# Designing a minibinder against a Nakamurella DUF1795 protein

The target is a DUF1795 domain-containing protein from Nakamurella.

Target sequence: MPVPVSIDVPMGSMARLDLGISLLVPLGWNIDGDENRIRLYGPEANGRRPSFTLLQGEPESDGEEWFTVFREQAVHRIALTAPGYEQLSVDRFVLSSFVDVTVLHYRRDEGEPVSQLQAYLWASSTRMLVADAATARALENRDLPVFDAILRSLRLLPV

Starting binder: MKRGRMSAMEFMQQFLELMEDMLEYLEKKAKKGGKDAKELKKEFLKQFDEFEEFFKRFLERRRR

Co-folded model of the target and the binder:
């Protein structure tokens, strides 16, 4: 049985041992970031590069409650401020050791239409992540499946 | 040795900067089409300043 593949873009594995994370990166994408962040940039089209950014935090002592409120407040305030905001979906699922993953897909339009994916990931090991991905709306059919594939490839590495 | 994981407050600050980073393309485009993207960035920062203040109070309630 072949492994289910949801996209036609070839991808390679990347491990950031310093962050304790691994993920798949589309071949040909630029990898950037720093000691605290992973940033991926795809090929430019329509004056815009698709981007995928990952942040990682260590929660406080009752961090799941904090992260739940953080997610709810963040989503609420984005909806209040993003021009032309249109929520397309909110999905929740379990992904590997991330026991609570919430993925918000929305569009915004500040004179340049953008399609945006934002994921809030909570792991039972007291890790919390946000993934933020954006592309031109004209490219969403090409790029959102790629963002989803990157997101679903996320794994926490053993410490 | 601690891996690159931010405290909850640092994480929130990086999330706010991530939102600001997201608007960099809008500023680039706005130079061609006007100042609306700068005003949107200002409103974003205002809303997220209020967000940050909310969580400072949340943590203070926990302090006792």
């Amino acid at each position: 049985m072949p492994v289910p593949v949801s996209i036609d873009v070839p991808m390679g594995s990347m491990a950031r041992l310093d962050l304790g994370i691994s993920l798949l990166v589309p071949l040909g994408w630029n990898i950037d970031g720093d000691e605290n962040r992973i940033r991926l940039y795809g090929p430019e089209a329509n004056g815009r590069r698709p981007s995928f950014t990952l942040l990682q935090g260590e929660p406080e002592s009752d961090g799941e409650e904090w992260f739940t409120v953080f997610r709810e407040q963040a989503v609420h305030r984005i909806a209040l401020t993003a021009p032309g905001y249109e929520q397309l979906s909110v999905d929740r699922f379990v992904l590997s050791s991330f026991v609570d993953v919430t993925v918000l897909h929305y569009r915004r339009d500040e004179g340049e239409p953008v399609s945006q994916l934002q994921a809030y990931l909570w792991a039972s090991s007291t890790r919390m992540l946000v993934a933020d991905a954006a592309t031109a709306r004209a490219l969403e059919n090409r790029d959102l499946p790629v963002f989803d594939a990157i997101l679903r490839s996320l794994r926490l590495l053993p410490v | 040795m601690k891996r690159g994981r931010m405290s909850a407050m640092e994480f929130m600050q990086q999330f706010l900067e991530l939102m600001e980073d997201m608007l960099e393309y809008l500023e680039k485009k706005a130079k061609k089409g006007g100042k609306d993207a700068k005003e949107l960035k200002k409103e974003f920062l205002k809303q997220f300043d209020e967000f940050e203040e909310f969580f400072k109070r949340f943590l203070e309630r926990r302090r006792r």

All structures and outcomes here are computed predictions, untested at the bench.

1. The binder's L26 has no steady target contact, while its F51 rests against the target's F70, Q73, A74 and R77. Is predicted binding impaired by L to F at position 26 with F to R at position 51? Yes, severely, and the model cannot place the variant reliably. A charged arginine probably suits this partly greasy patch poorly, though either substitution could contribute.

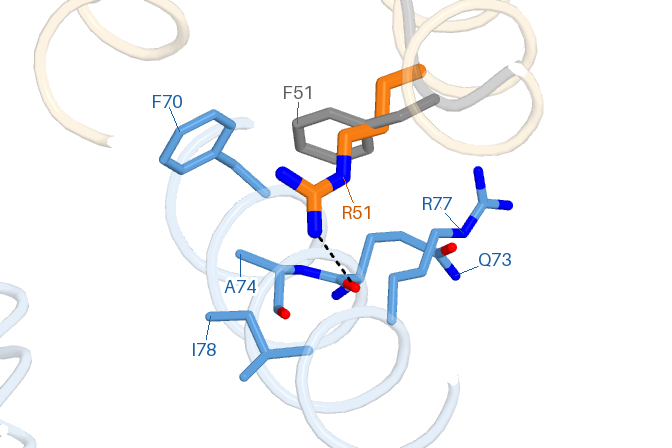
F to R at binder position 51 near target F70, Q73, A74 and R77, with the old side chain gray, the new one orange and target residues blue. Only one of the repeated predictions is pictured each time, with dashes for its possible hydrogen bonds; a bond that most other predictions lack is treated as absent in the text.

2. The binder's A8 touches target E60 and W66, and its F58 touches E65 and W66. Do A to S at position 8 and F to A at position 58 make it less effective in the model? No, about equally effective, so the baseline, our best design so far, stays. S8 keeps alanine's partners, while A58 touches target Q73 instead. Small shifts elsewhere may offset the missing ring.

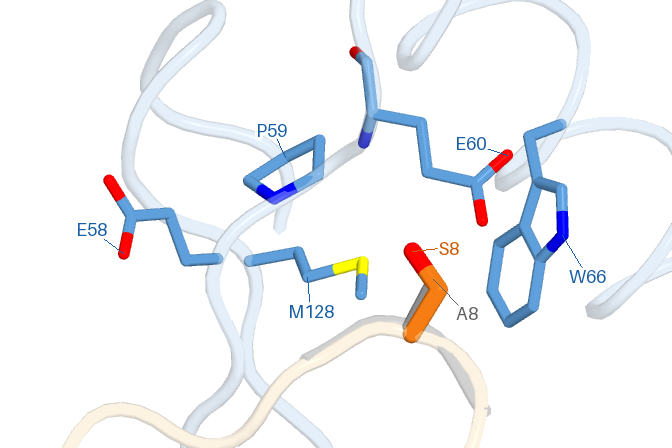
A to S at binder position 8, near target E60 and W66.

3. Binder R3 only grazes target D18, while binder Q14 hydrogen-bonds to target R37 and leans on L55. Up, down or flat: where do R to T at position 3 and Q to F at position 14 send predicted binding? Down, with no trustworthy pose. Phenylalanine cannot make glutamine's hydrogen bond, a plausible cause that this pairing does not isolate.

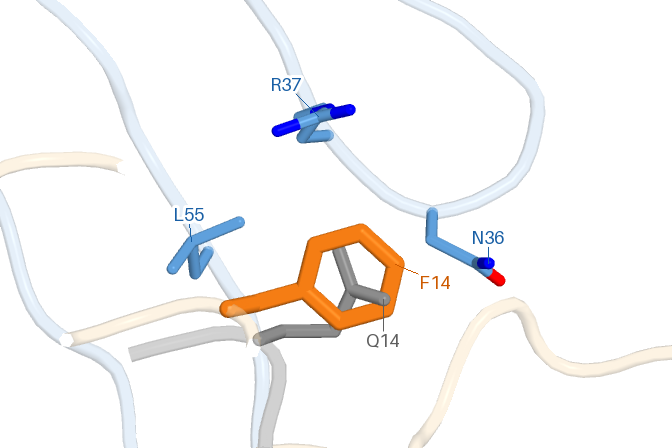
Q to F at binder position 14, near target N36, R37 and L55.

4. Binder M19 sits against target I78. Does M to A at position 19 impair modelled binding? Yes, and the binder's placement becomes uncertain. Alanine is probably too short to reach I78, leaving a gap in the hydrophobic packing.

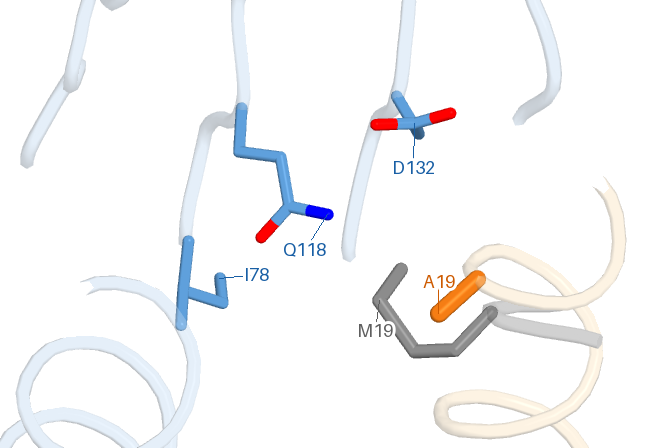
M to A at binder position 19, near target I78, Q118 and D132.

5. Binder S7 brushes target E58, and binder F55 lies against target W66, V69, F70 and Q73. Do S to G at position 7 and F to M at position 55 make the predicted binder less effective? No, far more effective, and this variant becomes the baseline. G7 still only brushes E58. M55 leaves Q73, keeps the hydrophobic partners and gains a hydrogen bond to W66 involving backbone. Flexible methionine may settle better against this target helix, but glycine could also help by freeing the binder's loop.

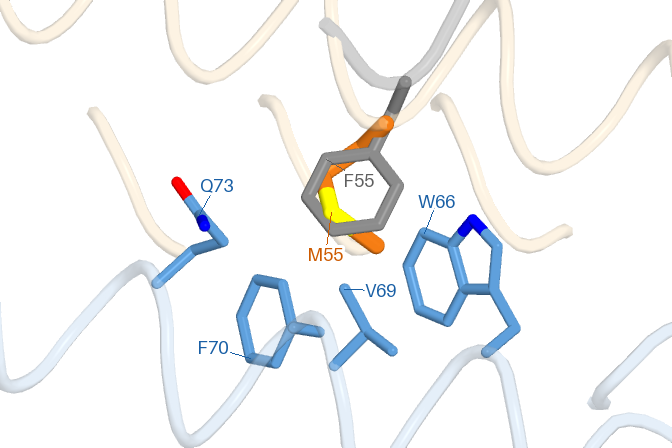
F to M at binder position 55, near target W66, V69, F70 and Q73.

6. In the new baseline, binder A8 touches target W66 and binder R63 has no lasting partner. Is predicted binding up, down or flat after A to N at position 8 and R to K at position 63? Up, and both substitutions carry forward. N8 stays on W66 and hydrogen-bonds to the backbone of target E60, while K63 forms a salt bridge with that same glutamate. Securing this acidic loop from both binder helices may explain the gain, though the credit cannot be divided.

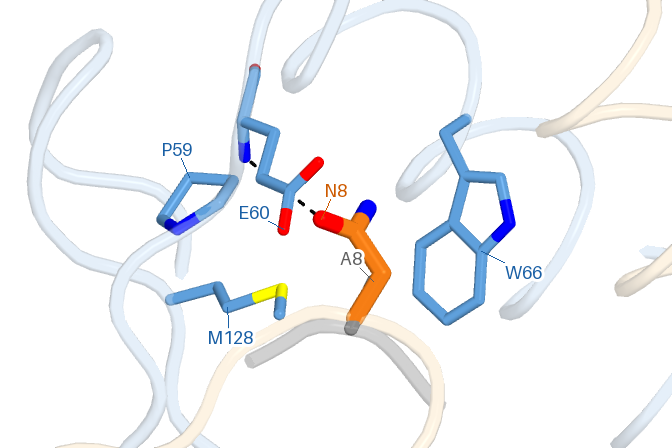
A to N at binder position 8, near target P59, E60 and W66.

7. Binder M19 still meets target I78, and binder Y25 covers target P83, E110 and G111. Is binding expected to suffer from M to K at position 19 with Y to N at position 25? Yes, badly, and no dependable pose emerges. Given the alanine result, losing methionine's hydrophobic contact is a likely cause, although asparagine may add to the damage.

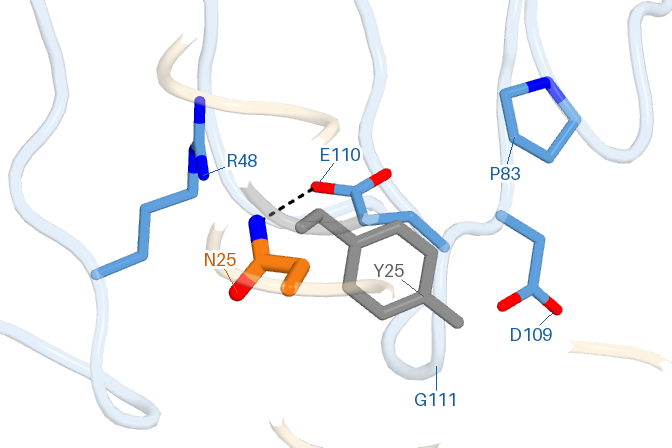
Y to N at binder position 25, near target P83, E110 and G111.

8. Does Y to E at position 25, replacing that same ring on target P83, E110 and G111, make the modelled binder less effective? No, it performs about equally, and the baseline stands. E25 forms salt bridges with target R48 and R108 but also sits close to the negatively charged E110. The attraction may be balanced by repulsion and lost packing. The ring appears dispensable, which points further toward M19 in the previous variant.

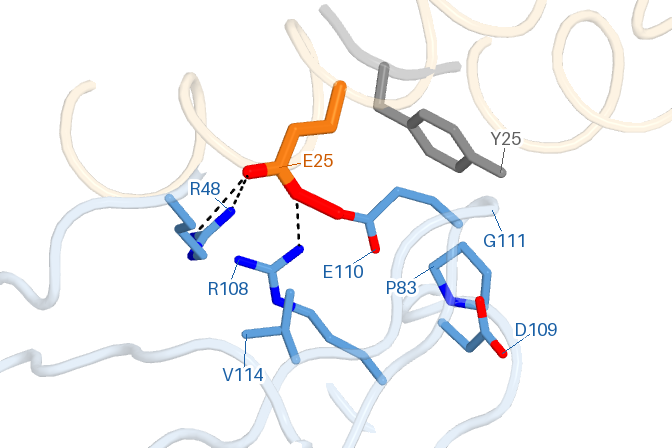
Y to E at binder position 25, near target R48, R108 and E110.

9. Binder F48 contacts target R77 and I78, and binder R62 makes salt bridges with target D62 and E65. Which way do F to L at position 48 and R to L at position 62 move predicted binding? It stays flat, so neither is kept. L48 has no steady target contact, while L62 lies against D62, E65 and W66. Exposed salt bridges often contribute little because water competes for the charges, and the new packing may make up the difference.

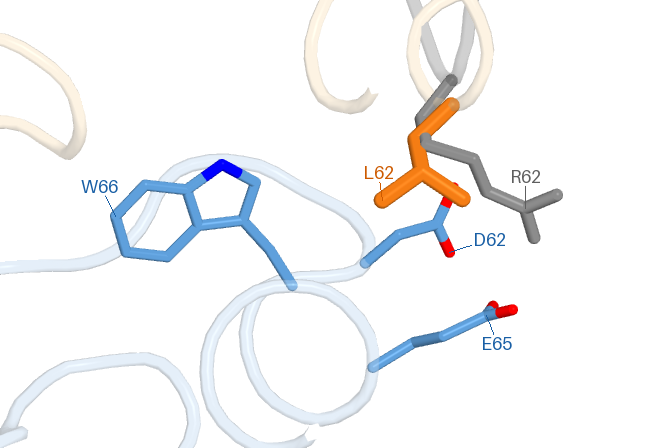
R to L at binder position 62, near target D62, E65 and W66.

10. Binder F15 nestles among target F70, A74, Q118, Y120 and V130, and binder F51 also touches F70 and A74, along with Q73 and R77. Is computed binding impaired by F to Y at position 15 with F to N at position 51? Yes, greatly, and the pose is unreliable. Tyrosine's hydroxyl may crowd the pocket, while asparagine offers little hydrophobic surface. Either could be responsible.

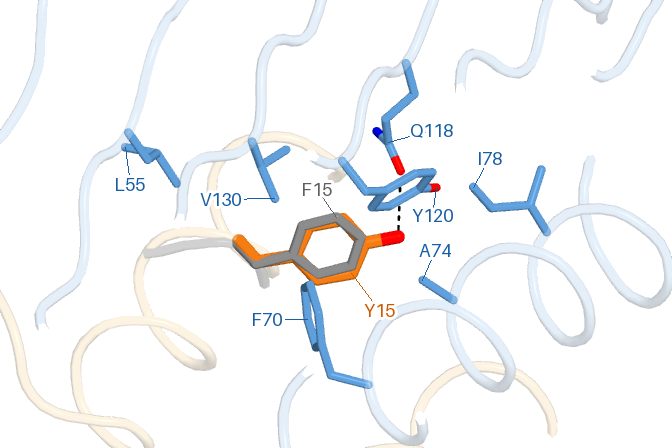
F to Y at binder position 15, among target F70, A74, Q118, Y120 and V130.

11. With binder F15 in that pocket and binder L59 on target W66, do F to M at position 15 and L to P at position 59 render the design less effective in the model? Yes, far less, with no convincing placement. Methionine may fill the pocket less well than a flat ring, and proline, which lacks a backbone NH, may disrupt the second helix.

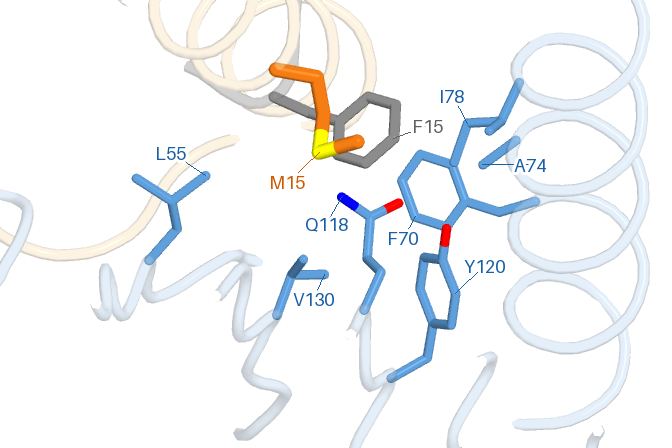
F to M at binder position 15, among target F70, A74, Y120 and V130.

12. Binder R3 skims target D18 and E35. Up, down or flat: what does R to Y at position 3 do to predicted binding? Flat, and the baseline is unchanged. Y3 reaches target L19, G20, R127 and V159, but these new contacts bring no clear benefit, perhaps because pinning down a flexible tail has its own cost.

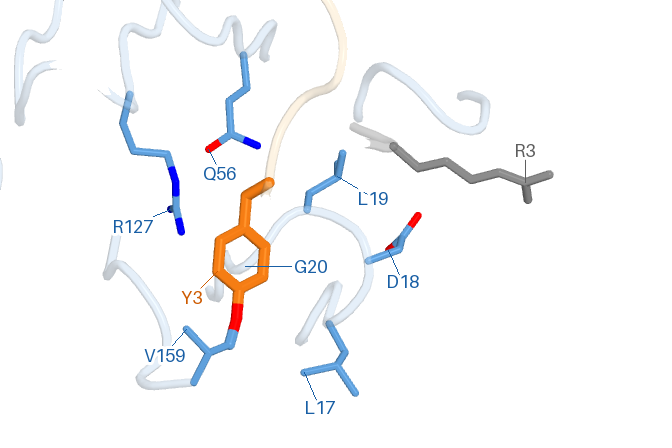
R to Y at binder position 3, with the old binder laid onto the new pose, near target L19, G20, R127 and V159.

13. Binder F51 spans target F70, Q73, A74 and R77, and the nearby binder F54 touches V69 and Q73. Do F to N at position 51 and F to K at position 54 impair predicted binding? Yes, heavily, and the model finds no credible pose. Polar side chains probably leave this helix face poorly covered. Every variant that replaces F51 fares much worse, though each carries another substitution too.

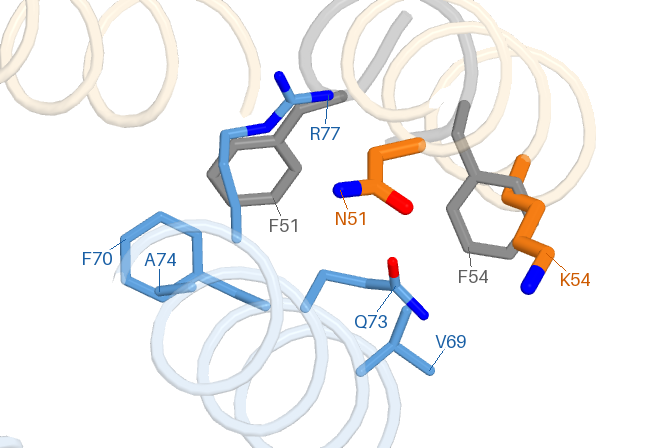
F to N at binder position 51 and F to K at position 54, near target V69, F70, Q73, A74 and R77.

14. Binder D21, in the first helix, makes no consistent target contact. Is D to P at position 21 expected to make the binder less effective? No, more effective, and this variant becomes the baseline. P21 packs against target E110. Removing a negative charge near that glutamate may help, as may a local bend in the helix. Proline usually strains helices, so the contacts only partly explain the gain.

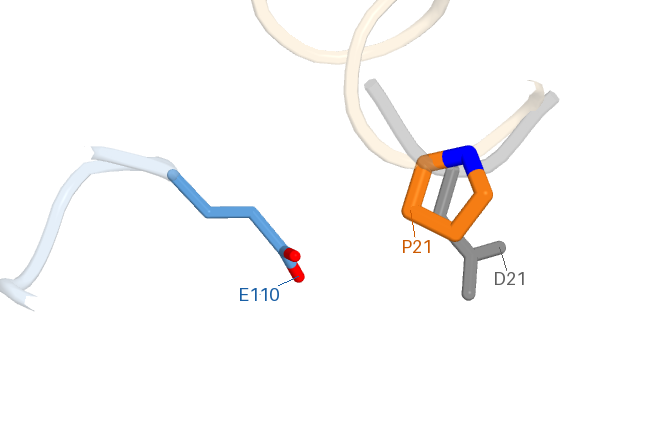
D to P at binder position 21, near target E110.

15. Binder F48 rests on target R77 and I78, and binder E50 hardly touches R77. Is modelled binding up, down or flat with F to M at position 48 and E to A at position 50? Flat, so neither carries forward. M48 just reaches R77 and T81, and A50 remains marginal to R77. As with the earlier leucine, the ring at position 48 seems to contribute little.

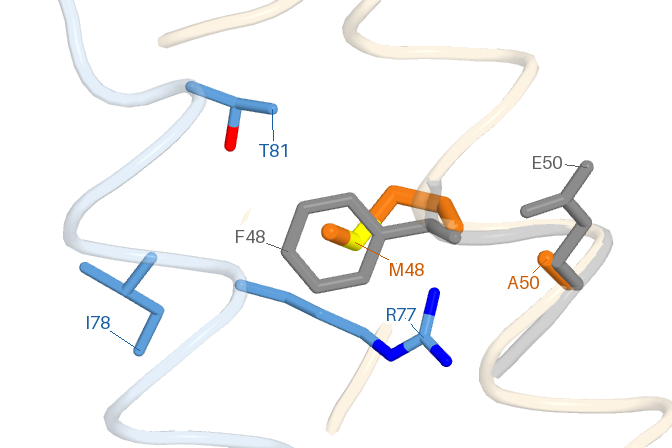
F to M at binder position 48 and E to A at position 50, near target R77, I78 and T81.

16. Binder E52 has no regular partner on the target. Does E to R at position 52 impair predicted binding? No, it is preserved, and the baseline stays. R52 finds no partner either, which probably explains why reversing the charge matters so little.

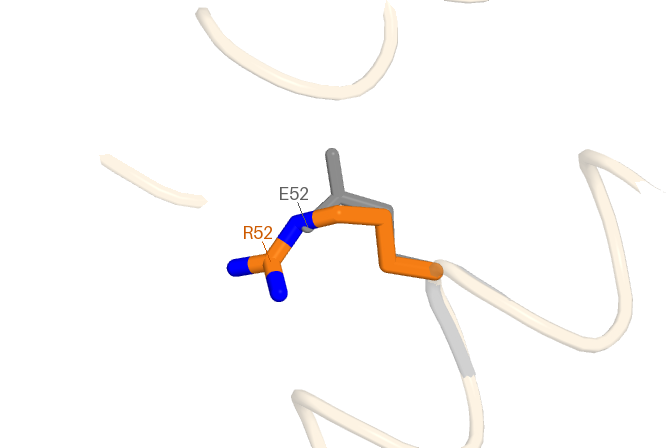
E to R at binder position 52, with no target residue close enough to draw.

The best design overall is variant 14, with a confidently modelled interface and far better predicted binding than the start. It carries S to G at position 7, A to N at 8, D to P at 21, F to M at 55 and R to K at 63.

Final binder: MKRGRMGNMEFMQQFLELMEPMLEYLEKKAKKGGKDAKELKKEFLKQFDEFEEFMKRFLERRKR

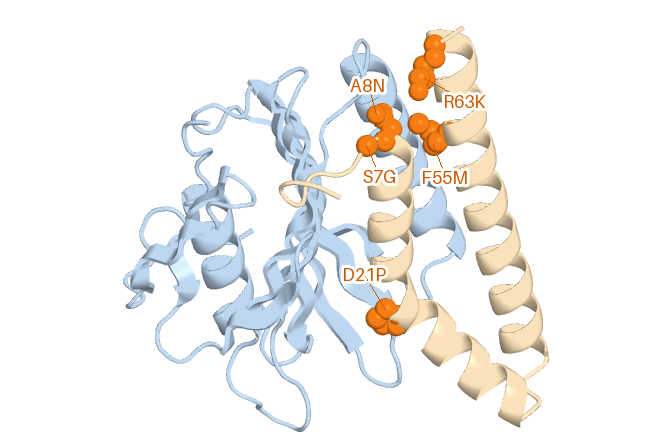
The final complex, with the target pale blue, the binder pale orange and side chains that differ from the start as orange spheres.

The predictions favor a hydrophobic core laid over the target's W66, V69, F70, A74, I78 and V130. The binder supplies it with aromatic rings at F11, F15, F51 and F54 and flexible methionines at M19 and M55. Only M19 is tested alone, and the importance of F11 rests on its contacts.

Around that core, the predictions favor polar partners: binder Q14 for target R37, and binder N8 and K63 for the backbone and side chain of target E60. Near target E110, they prefer proline to aspartate at binder position 21, and they favor the glycine at position 7 that arrives with M55. Binder positions 3, 25, 48, 50, 52, 58 and 62 tolerate the substitutions in the neutral variants. What the predictions suggest avoiding is shortening M19, putting polar or charged side chains into the core, replacing the F15 ring and, more tentatively, losing the Q14 hydrogen bond or placing proline at position 59.